The target was the secretion system C-terminal sorting domain-containing protein from Geofilum rubicundum.

Target sequence: MDISVESASDVRLSVFDISGTEVAVVFAGHLSAGNYSYGLSGNLNIGVYFLRLHTGTDQKVARFVIK

Starting antibody Fv, numbered sequentially along each chain: VH: QVQLPESGPRLVKPSETLSLTCSVSGELDPDAVYYWTWIRQHPGKGLEWIGNILDEDNIHYSPSLKTRLTISIDTSKNQFYLRLNSATAADTAVYYCARIKYTDSDDEDDNPGLDVWGQGTTVTVSS VL: DIVMTQSPLSLPVTPGEPASISCRSSQSVVDMLGLTLLDWYLQKPGQSPQLLIYLASNRFSGVPDRFSGSGSGTYFTLKISRVEAEDVGVYYCMQRLGYPLTFGQGTKVEIK

Predicted starting complex, target first:
């Protein structure tokens, strides 16, 4: 998973199950402007999930599947 | 092209187990996951969702049937199954299998609902 | 459980006239992406249900453009601009946001 941080900000990258429950936090912390890579593998079962990136006041959400 | 024929006994005696098979044929999207779904319809009544299965760790049951219901899947046979223990006359219905598709996408075109249904099989629970 | 309530439950129509069916959910059916997880199905006499409209307003492949869906939040409408004889059957709304998945009671559309 590649993310781009445009300006220094507090970042939270989290995984939610299909019901909207947070099931993992991939990263939480302060990041400088730049590009970052994070792995989503490991502890997620097969299923349908949402990935939420919160940076400052902005957020983006995407659906992804683990097969 | 995808077809979901249901099969199994049409007559079940009270207290016995109602067992059905849904056979999945046709080409599936290799990038998708599917929730394989059972739905029933009592005579003259509406549709009732029974449960679904993605895999052995992802099974959901209707709360009203949960204590009697088992759904399972055999991917080597492209089949998923319904077992409803301790059948009563109230379980008489048409049983359908169907599917819901999910992909890595926020595009609405990749998230249709129950887009494929089986033809339905009537199960009668009677002495 | 999210309760889905349809109105009317019976809808006699004259061919060529419009028809409208409403569906109300007991709570929002919008997911984290902002998609409205509300579908409409038609069960013609003697047939399996078939998908008409998904995500509140998208016509499924092969569905005529006289069918349209609208609504958001908790109130949804299916409209048929000019009813044809082949449109008779029972219409169901369904939510798939939360388990258990739930259908409305159905609206029987028939020629009067």
């Amino acid at each position: 998973m590649d993310i781009s941080v445009e300006s220094a900000s507090d970042v939270r990258l989290s995984v939610f199950d299909i019901s909207g429950t947070e099931v993992a936090v991939v990263f939480a912390g302060h990041l400088s402007a730049g590009n970052y890579s994070y792995g989503l593998s490991g502890n997620l079962n097969i299923g349908v999930y949402f990935l939420r990136l919160h940076t400052g006041t902005d957020q983006k959400v995407a659906r992804f599947v683990i097969k | 092209q995808v077809q979901l024929p249901e099969s199994g006994p049409r007559l079940v005696k009270p207290s016995e187990t109602l067992s059905l098979t849904c056979s999945v044929s046709g080409e599936l999207d290799p990038d998708a996951v599917y929730y394989w779904t059972w739905i029933r319809q009592h005579p003259g009544k509406g549709l009732e969702w029974i449960g679904n299965i993605l895999d052995e760790d992802n099974i959901h049951y209707s709360p009203s049937l949960k204590t009697r219901l088992t759904i399972s899947i055999d991917t080597s046979k492209n089949q998923f199954y319904l077992r409803l223990n301790s059948a009563t006359a109230a379980d008489t219905a048409v049983y359908y299998c169907a599917r819901i598709k999910y992909t890595d996408s926020d595009d609405e075109d990749d998230n249709p609902g129950l887009d494929v249904w089986g033809q339905g099989t009537t199960v009668t629970v009677s002495s | 459980d999210i309760v889905m309530t349809q109105s009317p439950l019976s809808l006699p129509v004259t061919p060529g006239e419009p028809a409208s069916i409403s569906c109300r959910s007991s709570q929002s059916v919008v997911d984290m992406l902002g998609l409205t997880l509300l579908d409409w199905y038609l069960q013609k006499p003697g047939q399996s249900p078939q998908l008409l409209i998904y995500l509140a307003s998208n016509r499924f492949s092969g569905v005529p453009d006289r069918f349209s869906g609208s609504g958001s939040g908790t109130y949804f409408t299916l409209k048929i601009s000019r009813v044809e004889a082949e449109d008779v059957g029972v219409y169901y709304c369904m939510q798939r946001l939360g388990y258990p998945l739930t259908f409305g009671q159905g609206t029987k559309v028939e020629i009067k």

All structures and binding outcomes described here were predicted computationally, not measured.

The first candidate combined VH Ala32Leu, VH Tyr102Ile and VL Leu35Trp, and predicted affinity fell sharply. In the parent sequence, Tyr102 in CDR-H3 lay against target Ile18, Val48 and Arg63, while the other two residues only grazed the target. The candidate could not be placed reliably, so its contacts were unknown.

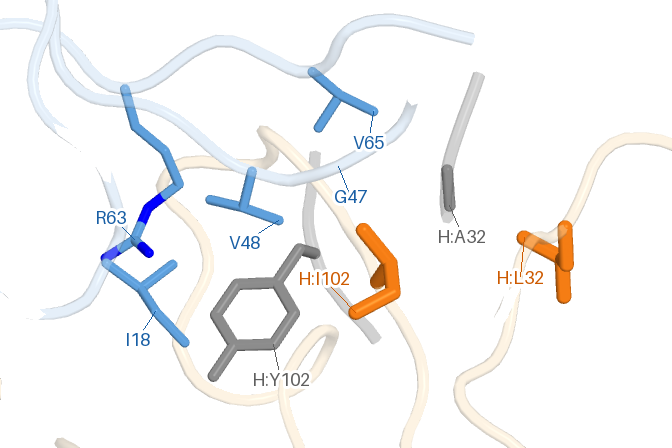
VH Tyr102Ile and Ala32Leu near target Ile18, Val48, Arg63 and Val65, with old side chains gray, new ones orange and target residues blue. Each close-up shows one of several predicted models, with close polar atoms joined by dashes; the text follows the consensus of the predictions, so the two can differ.

VH Tyr102Phe, VH Ser105Lys and VL Leu33Phe together came out far behind in the prediction. Ser105 had hydrogen-bonded to target Arg63, and Leu33 in CDR-L1 had covered target Phe50, Val61 and Ala62. No dependable complex emerged, although lysine beside an arginine could have been repulsive.

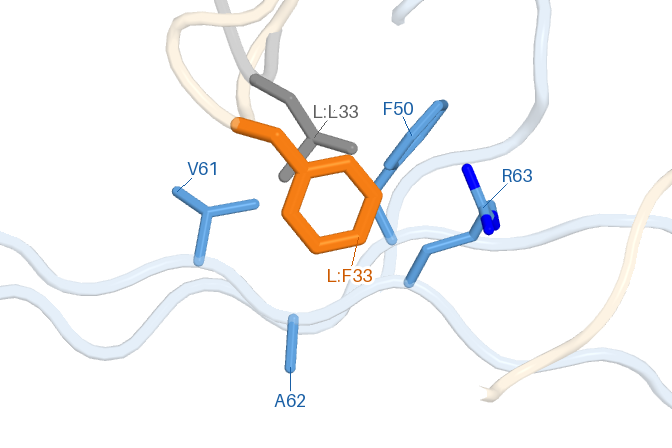
VL Leu33Phe with target Phe50, Val61, Ala62 and Arg63.

With VH Asp31Tyr, Tyr102Val and Asp104Met, computed binding went down steeply. Asp104 in CDR-H3 had rested against target Phe64 and hydrogen-bonded to the target Val65 backbone, a bond methionine is poorly suited to make. The binding mode was unresolved, leaving this explanation tentative.

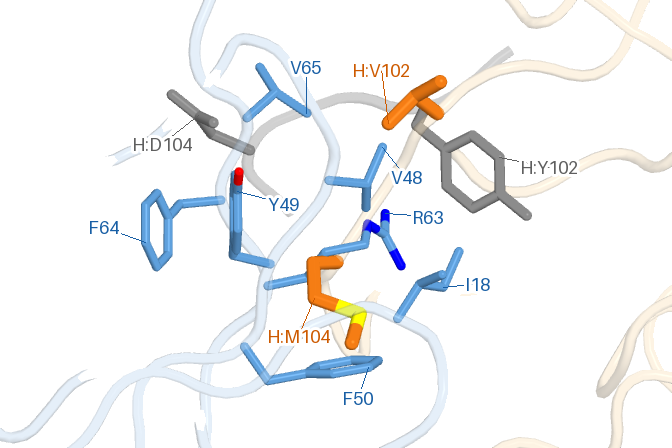
VH Asp104Met and Tyr102Val, overlaid on the parent pose, near target Val48, Arg63, Phe64 and Val65.

VH Asp55Asn in CDR-H2 left predicted affinity about the same and was not kept. The similarly sized, neutral amide touched target Ile46 more lightly, suggesting that the charge mattered little.

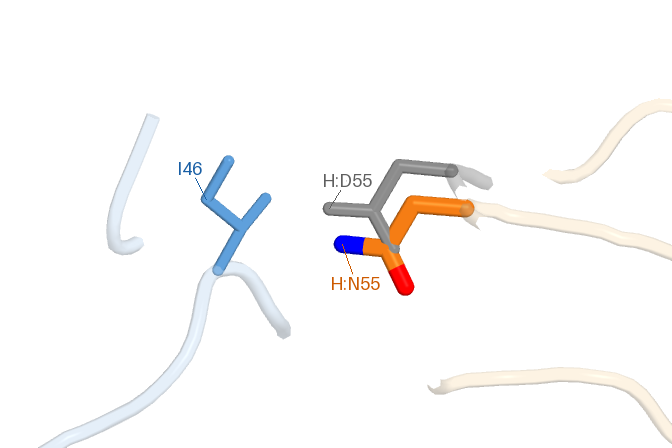
VH Asp55Asn beside target Ile46.

VH Val33Phe with VL Met32Ile and Leu33Phe was predicted to diminish binding greatly. Val33 in CDR-H1 had contacted target Val65 and Lys67, and flexible Met32 had reached target Phe16, Phe50 and Val61. All three replacements preserved hydrophobicity but altered shape, and the candidate's position on the target was uncertain.

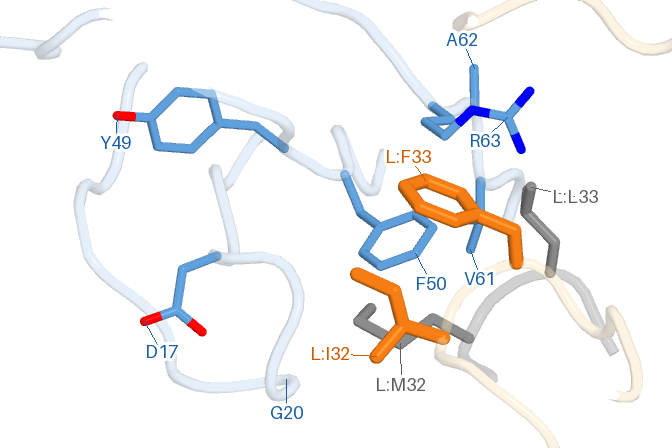
VL Met32Ile and Leu33Phe, overlaid on the parent pose, near target Phe50, Val61 and Ala62.

VH Asp55Met, Tyr102Leu and Asp104Leu lowered predicted affinity substantially. They removed the ring beside target Val48 and Arg63 and the polar group bonded to target Val65. Without a reliable complex, the effects could not be separated.

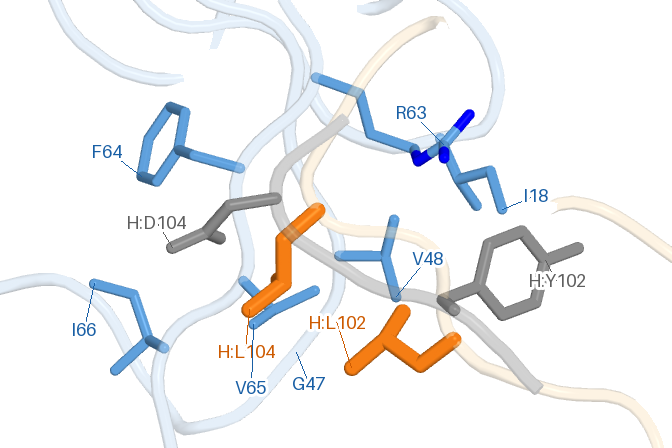
VH Tyr102Leu and Asp104Leu, overlaid on the parent pose, near target Val48, Arg63, Phe64 and Val65.

VH Leu54Tyr alone came out far behind in the prediction. This CDR-H2 leucine had made a nonpolar contact with target Ile46. The larger, more polar tyrosine may not have fitted there, though no credible arrangement was obtained to show it.

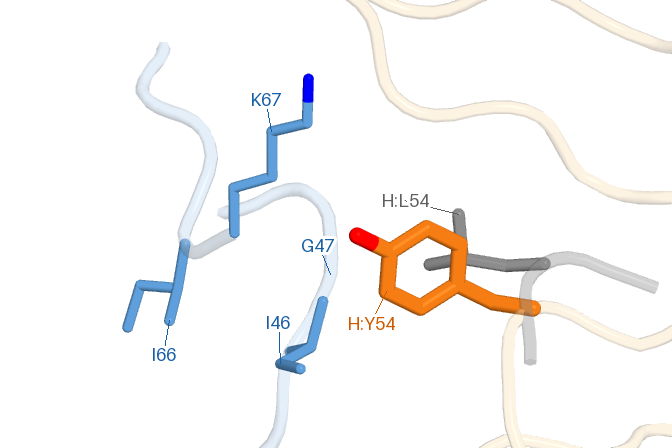
VH Leu54Tyr near target Ile46, Ile66 and Lys67.

VH Asn111Val in CDR-H3 was predicted to boost binding, and this candidate became the parent sequence. Both residues only brushed target Arg63, so the contacts did not explain the gain. The branched valine may have steadied the loop.

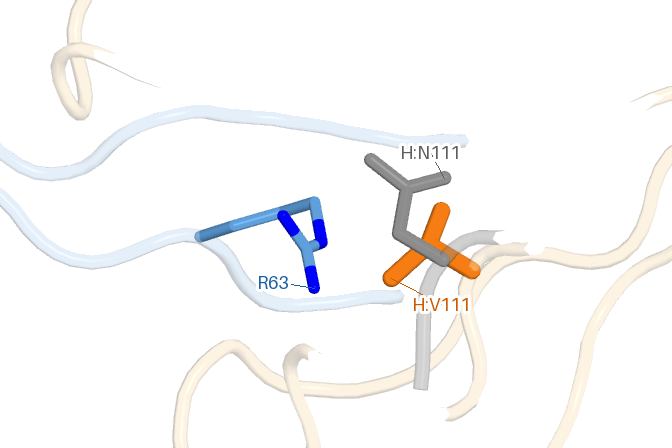
VH Asn111Val near target Arg63.

Computed binding dropped markedly with VH Thr103Lys, Ser105Leu and Asp107Tyr, all in CDR-H3. Positions 103 and 105 kept their main-chain hydrogen bonds to target Arg63, but Leu105 lost the serine's additional bond and close packing, and Tyr107 had no persistent contact. The added lysine and lost aspartate may also have made the loop less welcoming to arginine.

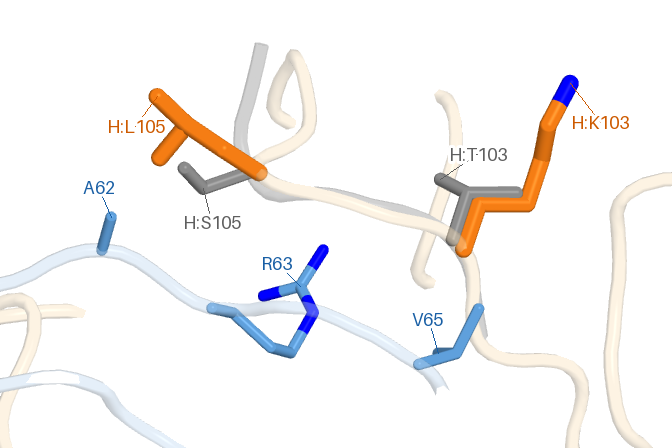
VH Ser105Leu and Thr103Lys with target Ala62, Arg63 and Val65.

For VH Pro30Ala, VH Tyr35Asp and VL Leu33Tyr, predicted affinity fell considerably. Position 30 in CDR-H1 still skimmed target Lys67, but Asp35 lost the ring's contact with target Val48. Tyr33 retained target Phe50 and Ala62 while losing Val61 and Arg63. VH Val33 gained target Ile46, apparently too little to offset the lost packing.

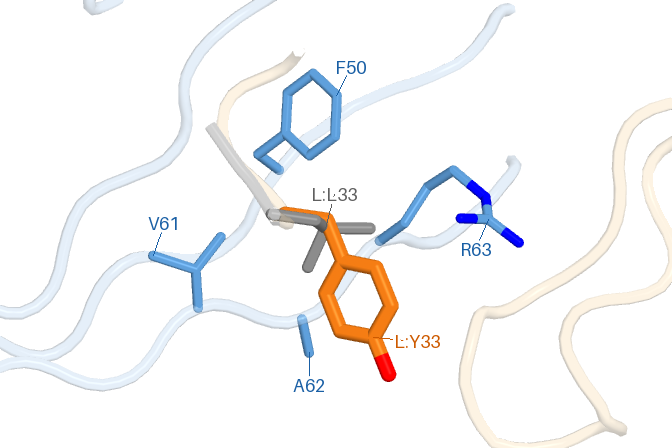
VL Leu33Tyr with target Phe50, Val61, Ala62 and Arg63.

VH Asp29Glu in CDR-H1 made no appreciable difference to computed binding and was not retained. Both acidic residues remained peripheral, in marginal contact with target Lys67.

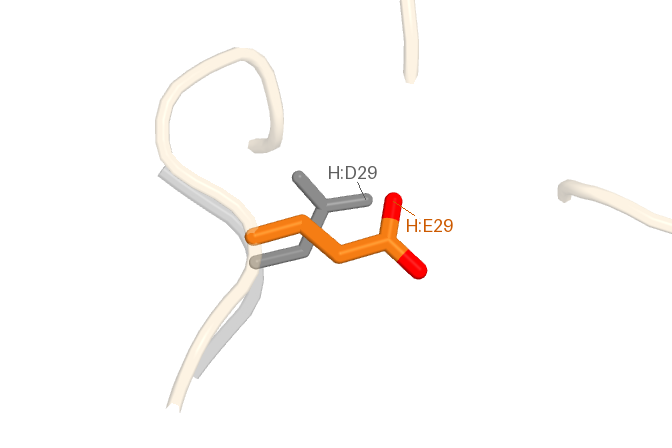
VH Asp29Glu, with no target residue near enough to be drawn.

VH Tyr35Phe, VH Asp55Asn and VL Pro100Thr came out ahead in the prediction, and all three entered the parent sequence. Phe35 kept target Val48 without needing a hydroxyl, and Asn55 sat more closely against target Ile46. Position 100 in CDR-L3 had no lasting contact before or after, but neighboring Tyr99 gained contact with target Ile18 and a hydrogen bond to the target Val48 backbone. VH Tyr102 gained target Arg63, while VH Val33 and Leu54 lost target Lys67 and Ile46, respectively. Removing proline may have let CDR-L3 settle differently, but no single replacement could be credited.

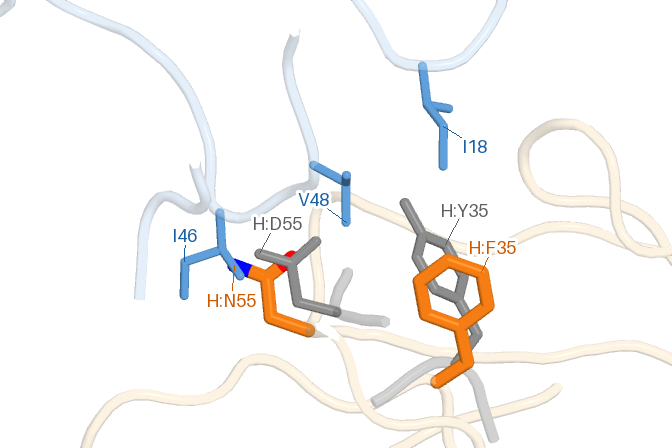
VH Tyr35Phe and Asp55Asn with target Ile18, Ile46 and Val48.

VL Leu33Trp, Leu35Tyr and Tyr99Phe were predicted to diminish binding severely. Trp33 kept the leucine's partners, and Tyr35 stayed at the fringe of target Arg63. Phe99, lacking a hydroxyl, lost the bond to target Val48 and lay against target Asp17, Ile18 and Ser19. VH Phe35 and Asn55 lost their contacts as VH Val33 and Leu54 regained theirs, suggesting that the Fv had shifted.

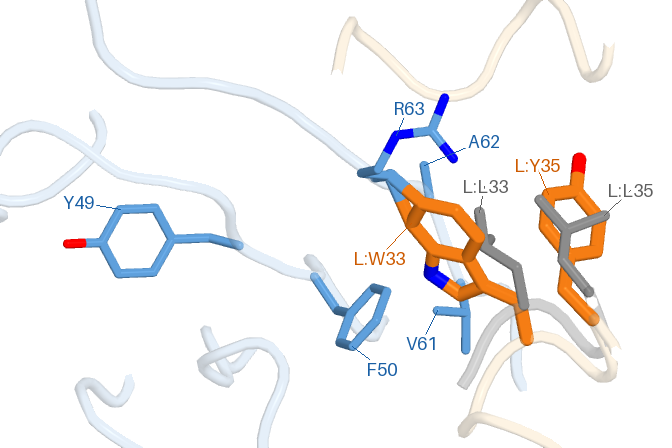
VL Leu33Trp and Leu35Tyr near target Phe50, Val61, Ala62 and Arg63.

Predicted affinity held roughly level with VH Asn58Thr, VH Asp104Asn and VL Gly98Ala, and the parent sequence was retained. Thr58 in CDR-H2 preserved the hydrogen bond to the target Ile46 backbone, and Asn104 preserved the interactions with target Phe64 and Val65, so other small polar residues appeared adequate. New contacts, including Ala98 with target Ser19, brought no net predicted gain.

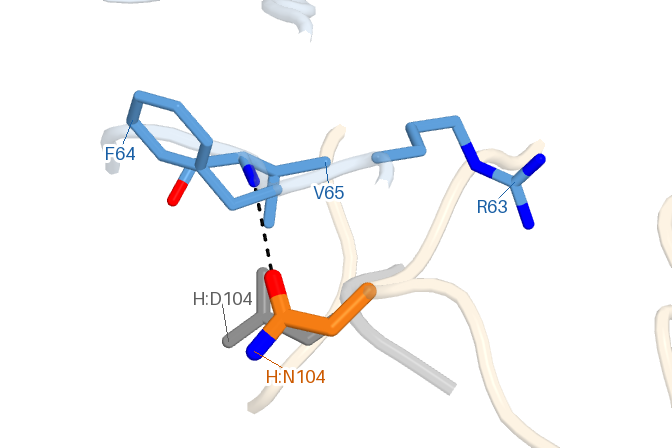
VH Asp104Asn with target Arg63, Phe64 and Val65.

VH Pro30Ser, VH Asn55Asp and VL Tyr99Trp came out about even in the prediction and were not adopted. Ser30 remained peripheral, and Asp55 still met target Ile46. Trp99 lost the bond to target Val48 but covered target Asp17 and Ile18, indicating that this bond was not indispensable. VH Phe35 lost target Val48, and VH Tyr102 exchanged target Arg63 for Ile18.

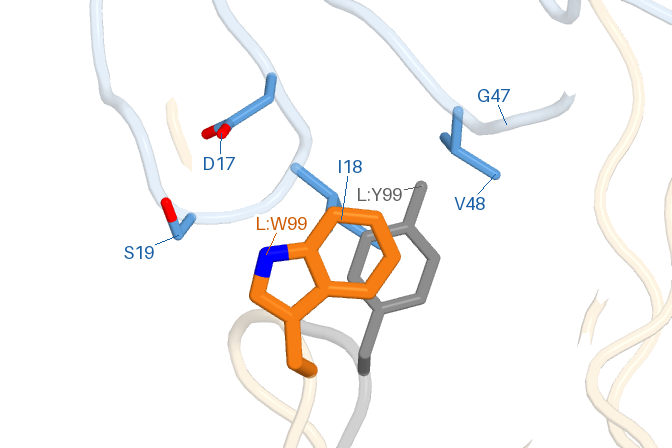
VL Tyr99Trp with target Asp17, Ile18, Ser19 and Val48.

With VH Asp31Arg, VH Asp104Tyr and VL Gly98Trp, computed binding went far down. Tyr104 kept target Phe64 but lost the hydrogen bond to target Val65, and Arg31 brought positive charge near target Lys67. Either could have outweighed the new contacts of Trp98 with target Ile18 and Ser19.

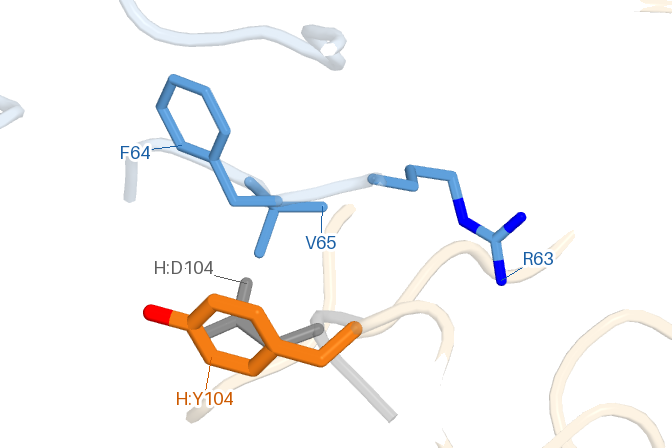
VH Asp104Tyr with target Arg63, Phe64 and Val65.

The best design carried VH Tyr35Phe, Asp55Asn and Asn111Val with VL Pro100Thr. It came out far ahead of the starting Fv in the prediction, with a confidently modelled interface.

Final sequence: VH: QVQLPESGPRLVKPSETLSLTCSVSGELDPDAVYFWTWIRQHPGKGLEWIGNILNEDNIHYSPSLKTRLTISIDTSKNQFYLRLNSATAADTAVYYCARIKYTDSDDEDDVPGLDVWGQGTTVTVSS VL: DIVMTQSPLSLPVTPGEPASISCRSSQSVVDMLGLTLLDWYLQKPGQSPQLLIYLASNRFSGVPDRFSGSGSGTYFTLKISRVEAEDVGVYYCMQRLGYTLTFGQGTKVEIK

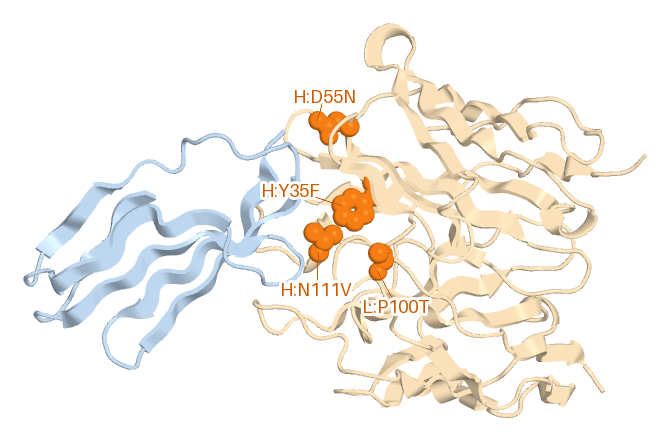
The final complex, with the target pale blue, the Fv pale orange and side chains that differ from the start as orange spheres.

Overall, the predictions favored well-fitted hydrophobic side chains over the target's strands: VL Met32 and Leu33 around target Phe50 and Val61, VH Val33 at target Val65, and aromatic VH Phe35 and Tyr102 at target Val48. VL Tyr99 or tryptophan suited target Ile18. Small polar residues were favored for bonding to the target backbone, with asparagine or threonine at VH 58, aspartate or asparagine at VH 104, and serine at VH 105 beside a main-chain bond from VH Thr103 to target Arg63. Valine was preferred to asparagine at VH 111, and VH 55 accepted aspartate or asparagine.

The clearest replacement to avoid was VH Leu54Tyr. The predictions also disfavored candidates that replaced VH Tyr102, put an aromatic residue at VL 33 or a large hydrophobic one at VH 104, or added positive charge near target Arg63 or Lys67, although these changes were tested only in combinations.